The surface that this binder covered was a largely hydrophobic patch, formed by short helices and the loops between them, with acidic side chains around its rim. It belonged to our target, a bacterial protein containing a PEP-utilising enzyme mobile domain.

The target sequence: MSEVGRGQKTYDFGTARGRWVRLEGPDDVLGLMNAGADGLVAVVRDAGATFLGPVFDELAGVVCTGGTIRSHIGIISREYRIPGVVATLLSEEPDEGAEVELDATGPDGVVRLVGR

The starting design, a helical minibinder of 94 residues: GRKEFTKGAIEYFKNNKSGNSEALREFLELVKKSDDDREAFFFISLLFAVAIYIGRKDLIEAFRKFLEEVLELDLPEYIKESAEDHLEELKELQ

Structure prediction before any mutation:
């Protein structure tokens, strides 16, 4: 596994794995509801967190490239117990559908590509 | 399930311009009657996504009024904060 991002874990969820999907707006979320959202790690910009509601409780995890653990996305992540990494600096963007791991076992939240 | 419900909502609002207010009143009653905050959050968030997707001015105006009523309800802060964000985004679409 190789590290592709690092930020703030939203809580001590241990580790979580899922398929990487970038969502840019409500249109993408409606499409995701049609195809199903279970097993996905959704990545959003900070402002995009508000449109995740329809699928949020089905996600395997969420990655936000902005925000903080006190922001809306951090609160929802803890409330729904969905593994989350916020304020994430990505050194590499995973391909759509790539298997990633969110790791909260250390002081940071770490995003890794699985099987590369 | 949620998938069939979502498809139905999109189809309804695309085809029933005159029924927007009645439909949104029914959704408001579902939010009020829900004893599951996650269900309430789902309905509010779904309707926002549908309104943006369809993009029609009459639906956006009706949904703005719906959100104003949601803010009057006794709901958890994270849901009210989400509804406020939705309102702000809708104002930017004028």
């Amino acid at each position: 596994m190789s590290e592709v991002g690092r930020g703030q874990k939203t809580y001590d969820f241990g580790t979580a794995r899922g398929r990487w999907v970038r969502l840019e707006g409500p249109d993408d979320v409606l499409g995701l509801m049609n195809a199903g959202a279970d097993g996905l790690v959704a990545v959003v910009r900070d402002a995009g967190a508000t449109f995740l509601g329809p699928v949020f409780d089905e996600l395997a995890g969420v990655v936000c490239t902005g925000g903080t653990i006190r922001s809306h996305i951090g609160i929802i992540s803890r409330e729904y117990r969905i593994p989350g990494v916020v304020a994430t600096l990505l050194s590499e963007e995973p391909d759509e559908g790539a298997e990633v791991e969110l790791d909260a076992t250390g002081p940071d939240g770490v995003v890794r590509l699985v099987g590369r | 399930g949620r998938k069939e419900f979502t498809k139905g909502a999109i189809e309804y609002f695309k085809n029933n311009k005159s029924g927007n207010s009645e439909a949104l009143r029914e959704f408001l009653e579902l939010v009020k009657k829900s004893d599951d905050d996650r269900e309430a959050f789902f309905f509010i968030s779904l309707l926002f996504a549908v309104a943006i997707y369809i993009g029609r001015k009459d639906l956006i105006e009706a949904f703005r009024k719906f959100l104003e009523e949601v803010l009057e309800l006794d709901l958890p802060e994270y849901i009210k904060e989400s509804a406020e964000d939705h309102l702000e985004e809708l104002k930017e679409l004028q």

Every structure and outcome here was computed, so each verdict reflects a predicted interface and none a laboratory measurement.

At the start, the binder's third helix lay across the patch, with F41 against target G53, I76 and Y80, and F42 against target M33 and P54. The first helix reached target M33, N34 and D57, and the fifth reached target T50, E79 and Y80. Each design applied a few swaps to the running best, initially this starting binder, and was compared with it.

We begin with Y53H+Y78F+E81S, for which predicted affinity increased greatly. On the third helix, H53 kept the tyrosine's contact with target L30 and added a hydrogen bond to target D27. On the fifth, F78 stayed against target E79 and Y80 and also reached I76, while S81 only grazed target I75. Binder H86 gained a hydrogen bond to target T50. The new polar contacts and the removal of a negative charge near an acidic rim may both have helped, though no swap was tested alone. This became the running best.

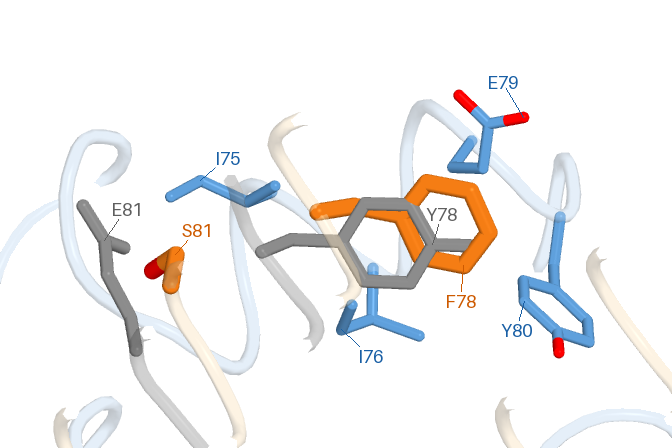
Y78F and E81S beside target I75, I76, E79 and Y80, with old side chains in gray, new ones in orange and target residues in blue. Dashes in these pictures mark polar contacts in a single prediction; the text goes by what most predictions agree on, which may be fewer bonds.

With R38L+E89F, predicted binding was sharply reduced. Binder R38, on the third helix, had donated a hydrogen bond to the backbone of target E79; leucine could not, and lay against target D57 and Y80. On the fifth helix, F89 traded the glutamate's hydrogen bond to target T50 for contact with target A47. Both positions had surrendered polar contacts, which probably mattered.

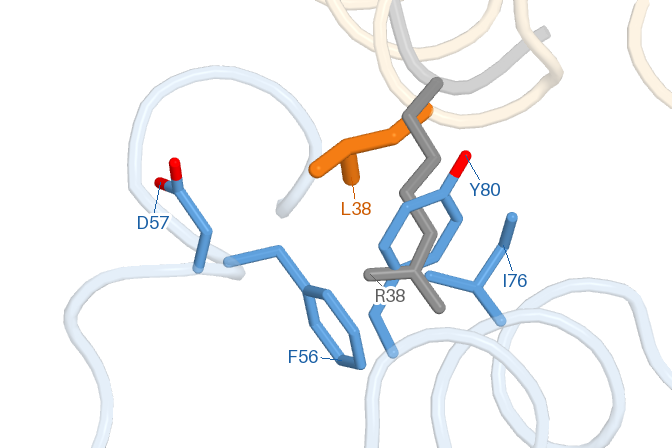
R38L near target F56, D57, I76 and Y80, with the old binder laid onto the new pose.

Next came R2K+F42L+S45V, and predicted affinity decreased steeply. No reliable binding arrangement emerged, so we have only the old contacts to reason from. Binder R2 had formed a salt bridge with target D57, F42 had covered target M33 and P54, and S45 had sat against target G53 and P54. A branched valine may have crowded that loop, but any of the swaps could have been responsible.

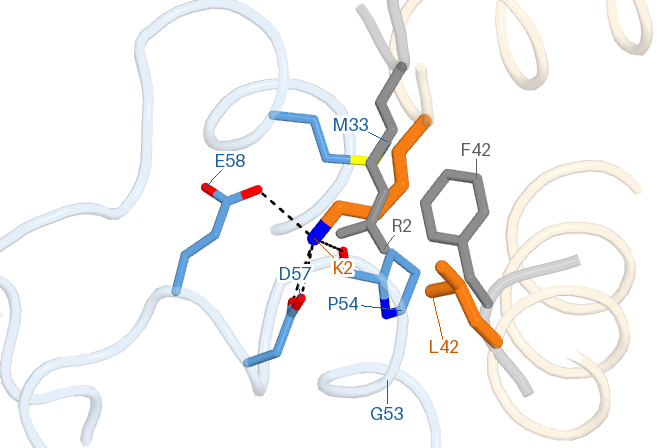
R2K and F42L with target M33, G53, P54, D57 and E58.

R38L+E89M brought a large decrease in predicted affinity. L38 nestled among target F56, D57, I76 and Y80, and M89 touched target A47, but the side-chain hydrogen bonds to target E79 and T50 were gone. Binder F41 also left target Y80, and binder F42 and L46 left target M33. Extra hydrophobic contact at the edge apparently could not make up for a loosened center.

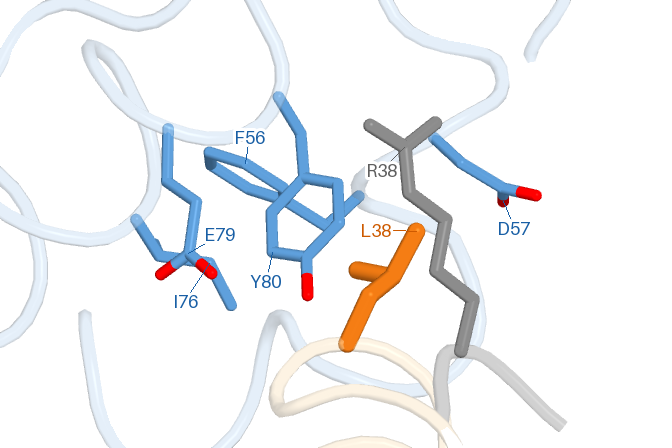
R38L among target F56, D57, I76, E79 and Y80.

For T6S+F41Y+F78L, predicted binding was much reduced. S6 still touched target M33, and Y41 kept the phenylalanine's contacts while adding a hydrogen bond to target H72. L78, however, merely brushed target I76, E79 and Y80, where the ring had rested firmly. That weakened packing was a plausible cause, although partly burying the new hydroxyl may also have carried a cost.

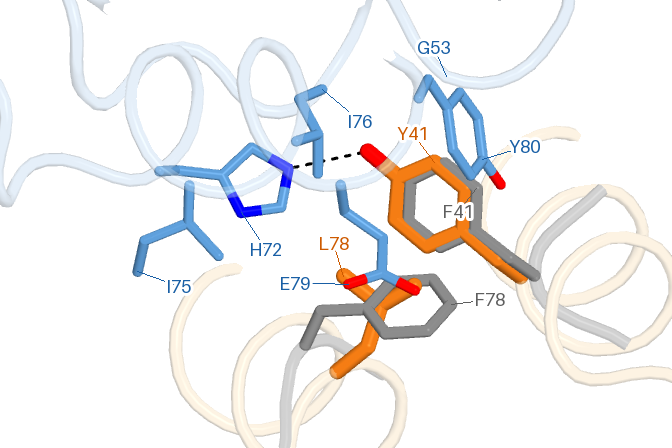
F41Y and F78L beside target G53, H72, I75, I76, E79 and Y80.

The pair F42A+E89V decreased predicted affinity. Alanine was too short to cover target M33 and P54 as F42 had, and V89 made only glancing contact with target T50, with no hydrogen bond. Binder R38 gained a salt bridge to target E79, but that seemingly did not offset the losses.

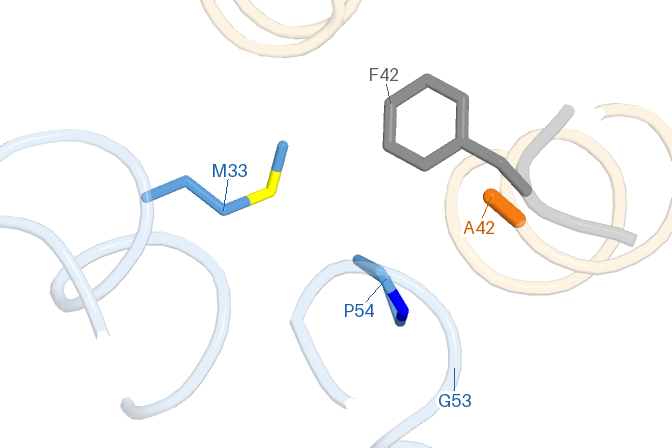
F42A facing target M33, G53 and P54.

Predicted binding under R38V+F41D+A49M was heavily reduced. V38 lost the hydrogen bond to target E79, and D41 put a charge where a ring had lain on target G53, I76 and Y80, scarcely reaching the surface. M49 extended from target L30 to M33 and P54, while binder F42 and L46 lost M33. I would suspect both the carboxylate on a hydrophobic patch and crowding by the methionine.

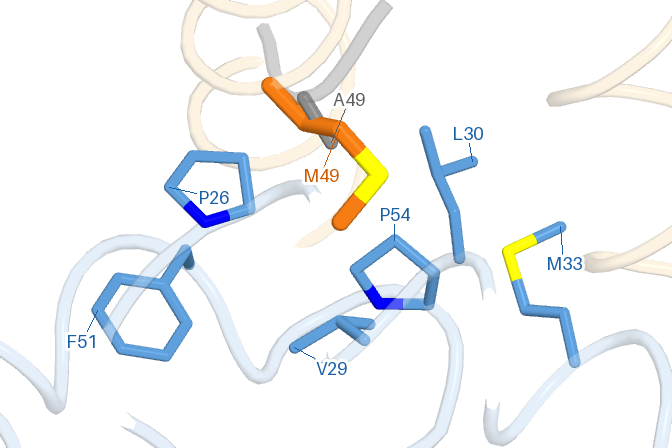
A49M among target P26, V29, L30, M33, F51 and P54.

When the swaps were H53R+F78L, predicted affinity decreased substantially. R53 formed a salt bridge with target D27 and stayed on L30, which looked reasonable. L78 held target I76 but gave up E79 and Y80. The missing ring offered the more visible explanation, though a long, flexible arginine may also have been a poorer fit than histidine.

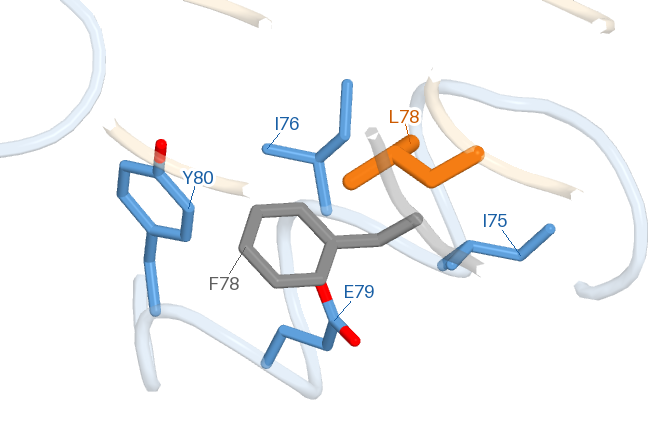
F78L next to target I75, I76, E79 and Y80.

R38L+F42Q+F78I left predicted binding greatly reduced. L38 lacked the arginine's hydrogen bond to target E79. Q42 exchanged contact with target M33 and P54 for hydrogen bonds to target D57 and the backbone of G53, and I78 lay on target I75 and I76, away from E79 and Y80. The new hydrogen bonds appeared to be poor compensation for the lost aromatic rings.

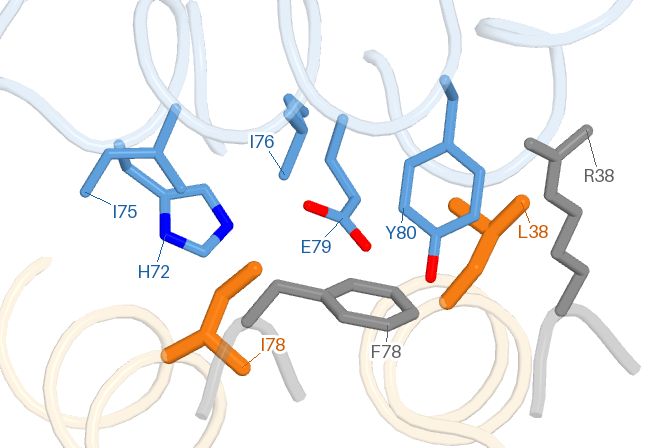
F78I and R38L with target H72, I75, I76, E79 and Y80.

With R2F+K3N+E89L, the decrease in predicted affinity was large. On the first helix, F2 found no lasting partner in place of the salt bridge to target D57, and N3 lost the lysine's hydrogen bond to the backbone of target N34. L89 could not hydrogen bond to target T50. Each swap removed a polar anchor at the rim, which likely explained the result.

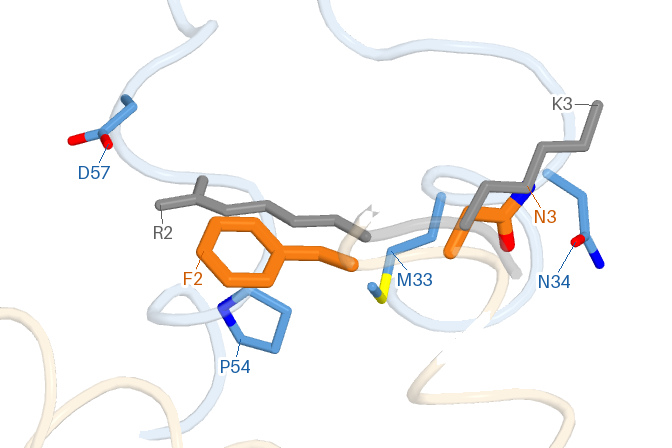
K3N and R2F near target M33, N34, P54 and D57.

Then came R38H+I52M, and predicted binding was improved. H38 stayed against target Y80 and formed a hydrogen bond to target E79, where arginine had bonded to the backbone. Histidine offers a flat ring and a donor together, which may suit neighboring aromatic and acidic residues. M52 touched target P26 just as isoleucine had, and binder F78 lost target I76. The contacts did not reveal which swap mattered more. Both were carried into the new running best.

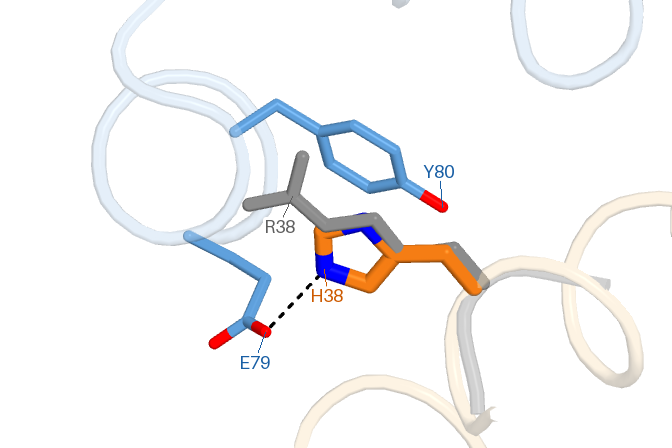
R38H beside target E79 and Y80.

For T6W+H38K+F41V, predicted affinity decreased sharply, and the complex could not be modelled with confidence. Binder T6 had touched target M33, H38 had engaged target E79 and Y80, and F41 had spanned target G53, H72, I76 and Y80. Tryptophan may have been too bulky and valine too small, but that remained conjecture.

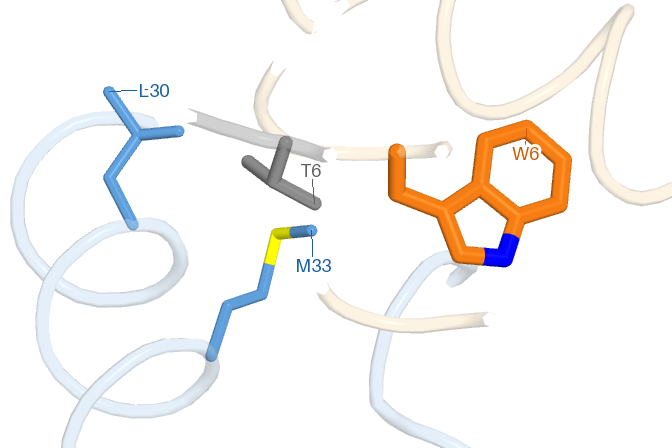
T6W near target L30 and M33.

After S21T+E26K+E72K, predicted binding was essentially unchanged. These positions, on the binder's second and fourth helices, had no persistent contact with the target before or after, which probably explained why even charge reversals made little difference. The swaps were not kept.

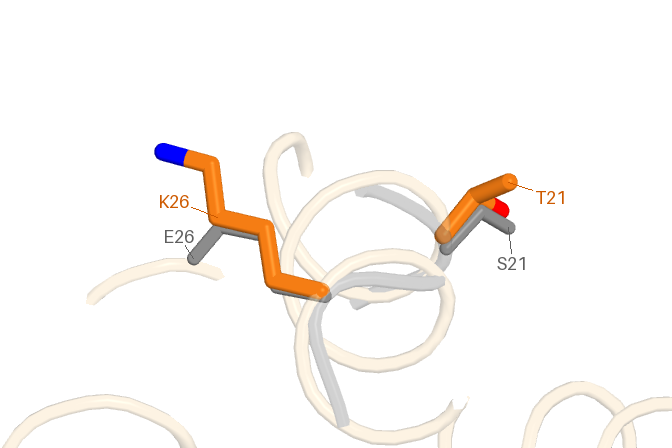
S21T and E26K, with no target residue close enough to be drawn.

K3F+L46I produced a steep decrease in predicted affinity. F3 lay against target M33 and N34 but could not donate the lysine's hydrogen bond to the N34 backbone. I46 kept target M33 and added P54, while binder F41 lost target H72. The missing hydrogen bond may have mattered, as may the branching of isoleucine close to the helix backbone.

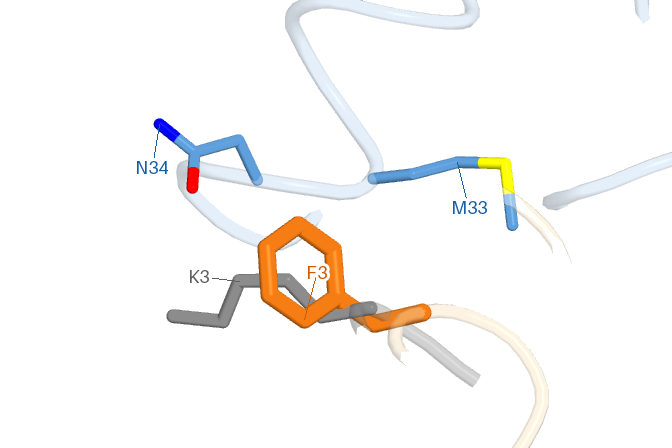
K3F against target M33 and N34.

With L46V+A49E, predicted binding was strongly reduced. The shorter V46 touched target P54 instead of M33. E49, replacing an alanine that had rested on target L30, placed a carboxylate among target P26, V29, F51 and P54, hydrophobic surroundings that presumably suited it poorly. The whole binder shifted, and its K3 lost the hydrogen bond to target N34.

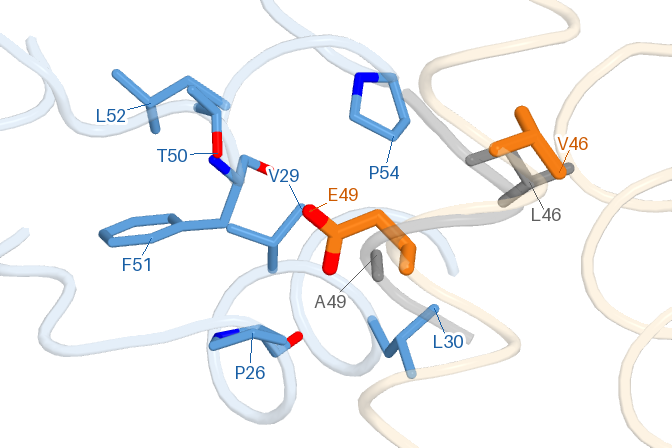
A49E and L46V with target P26, V29, L30, T50, F51, L52 and P54.

Predicted affinity for H38F+H53R decreased by a wide margin. F38 lay against target E79 and Y80 but lacked the histidine's hydrogen bond, suggesting that a ring alone was insufficient. R53 again made a salt bridge to target D27, and again that did not rescue the design. Binder F41 lost target H72, and binder F78 lost target E79.

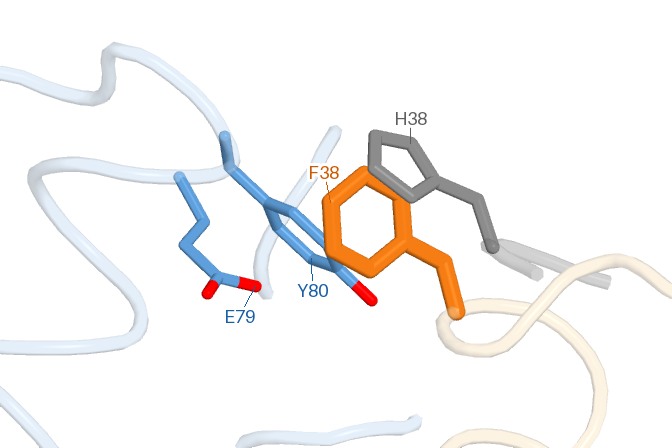
H38F beside target E79 and Y80.

R2K+K3T+V50A greatly reduced predicted binding, and no dependable placement of the binder was found. Binder R2 and K3 had held target D57 and N34, whereas V50 had only skimmed target L30. Lysine kept the charge at position 2 but lacked arginine's broad guanidinium group, and threonine was probably too short to reach N34. With no new contacts to inspect, the cause stayed uncertain.

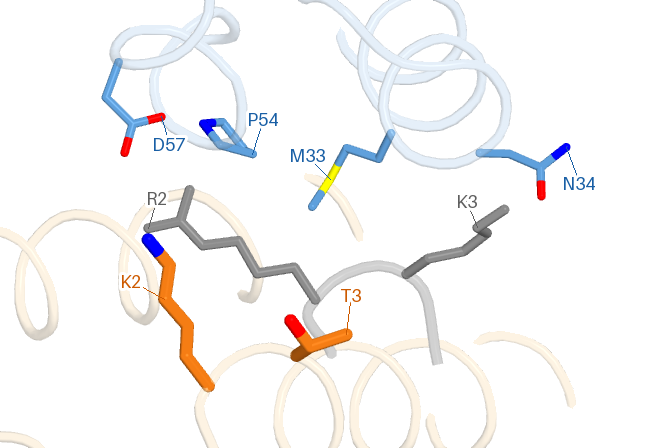
R2K and K3T near target M33, N34, P54 and D57, with the variant laid onto the earlier design's pose.

The best design overall therefore carried R38H+I52M+Y53H+Y78F+E81S. Its interface was modelled confidently, and its predicted affinity was far higher than at the start.

Its sequence: GRKEFTKGAIEYFKNNKSGNSEALREFLELVKKSDDDHEAFFFISLLFAVAMHIGRKDLIEAFRKFLEEVLELDLPEFIKSSAEDHLEELKELQ

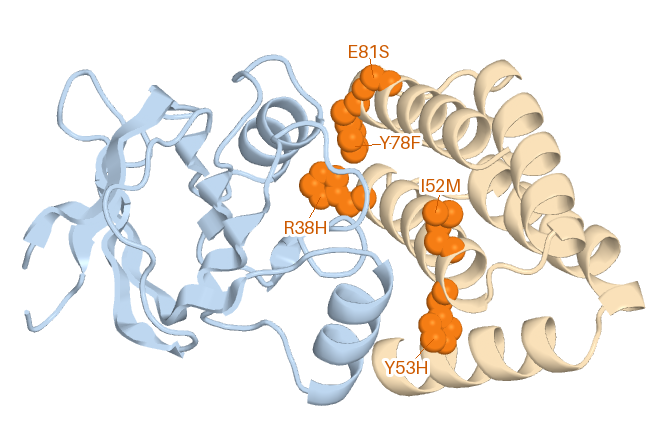
The whole final complex, with the target in pale blue, the binder in pale orange and side chains that differ from the start as orange spheres.

So what did this target want? Since swaps always came in groups, the lessons for individual positions are inferences. At the center, the predictions favored phenylalanines at binder positions 41 and 42, covering target G53, I76 and Y80 and target M33 and P54, with L46 on target M33. They favored small side chains at binder 45 and 49, a hydrophobic one at 52 against target P26, and phenylalanine at 78 beside target E79.

Around the rim, the predictions favored polar partners: binder R2 for target D57, K3 for N34, H38 for E79, H53 for D27 and E89 for T50. They went against designs that made those anchors hydrophobic, replaced the interface rings with smaller side chains, or put a carboxylate on the hydrophobic patch at binder 41 or 49.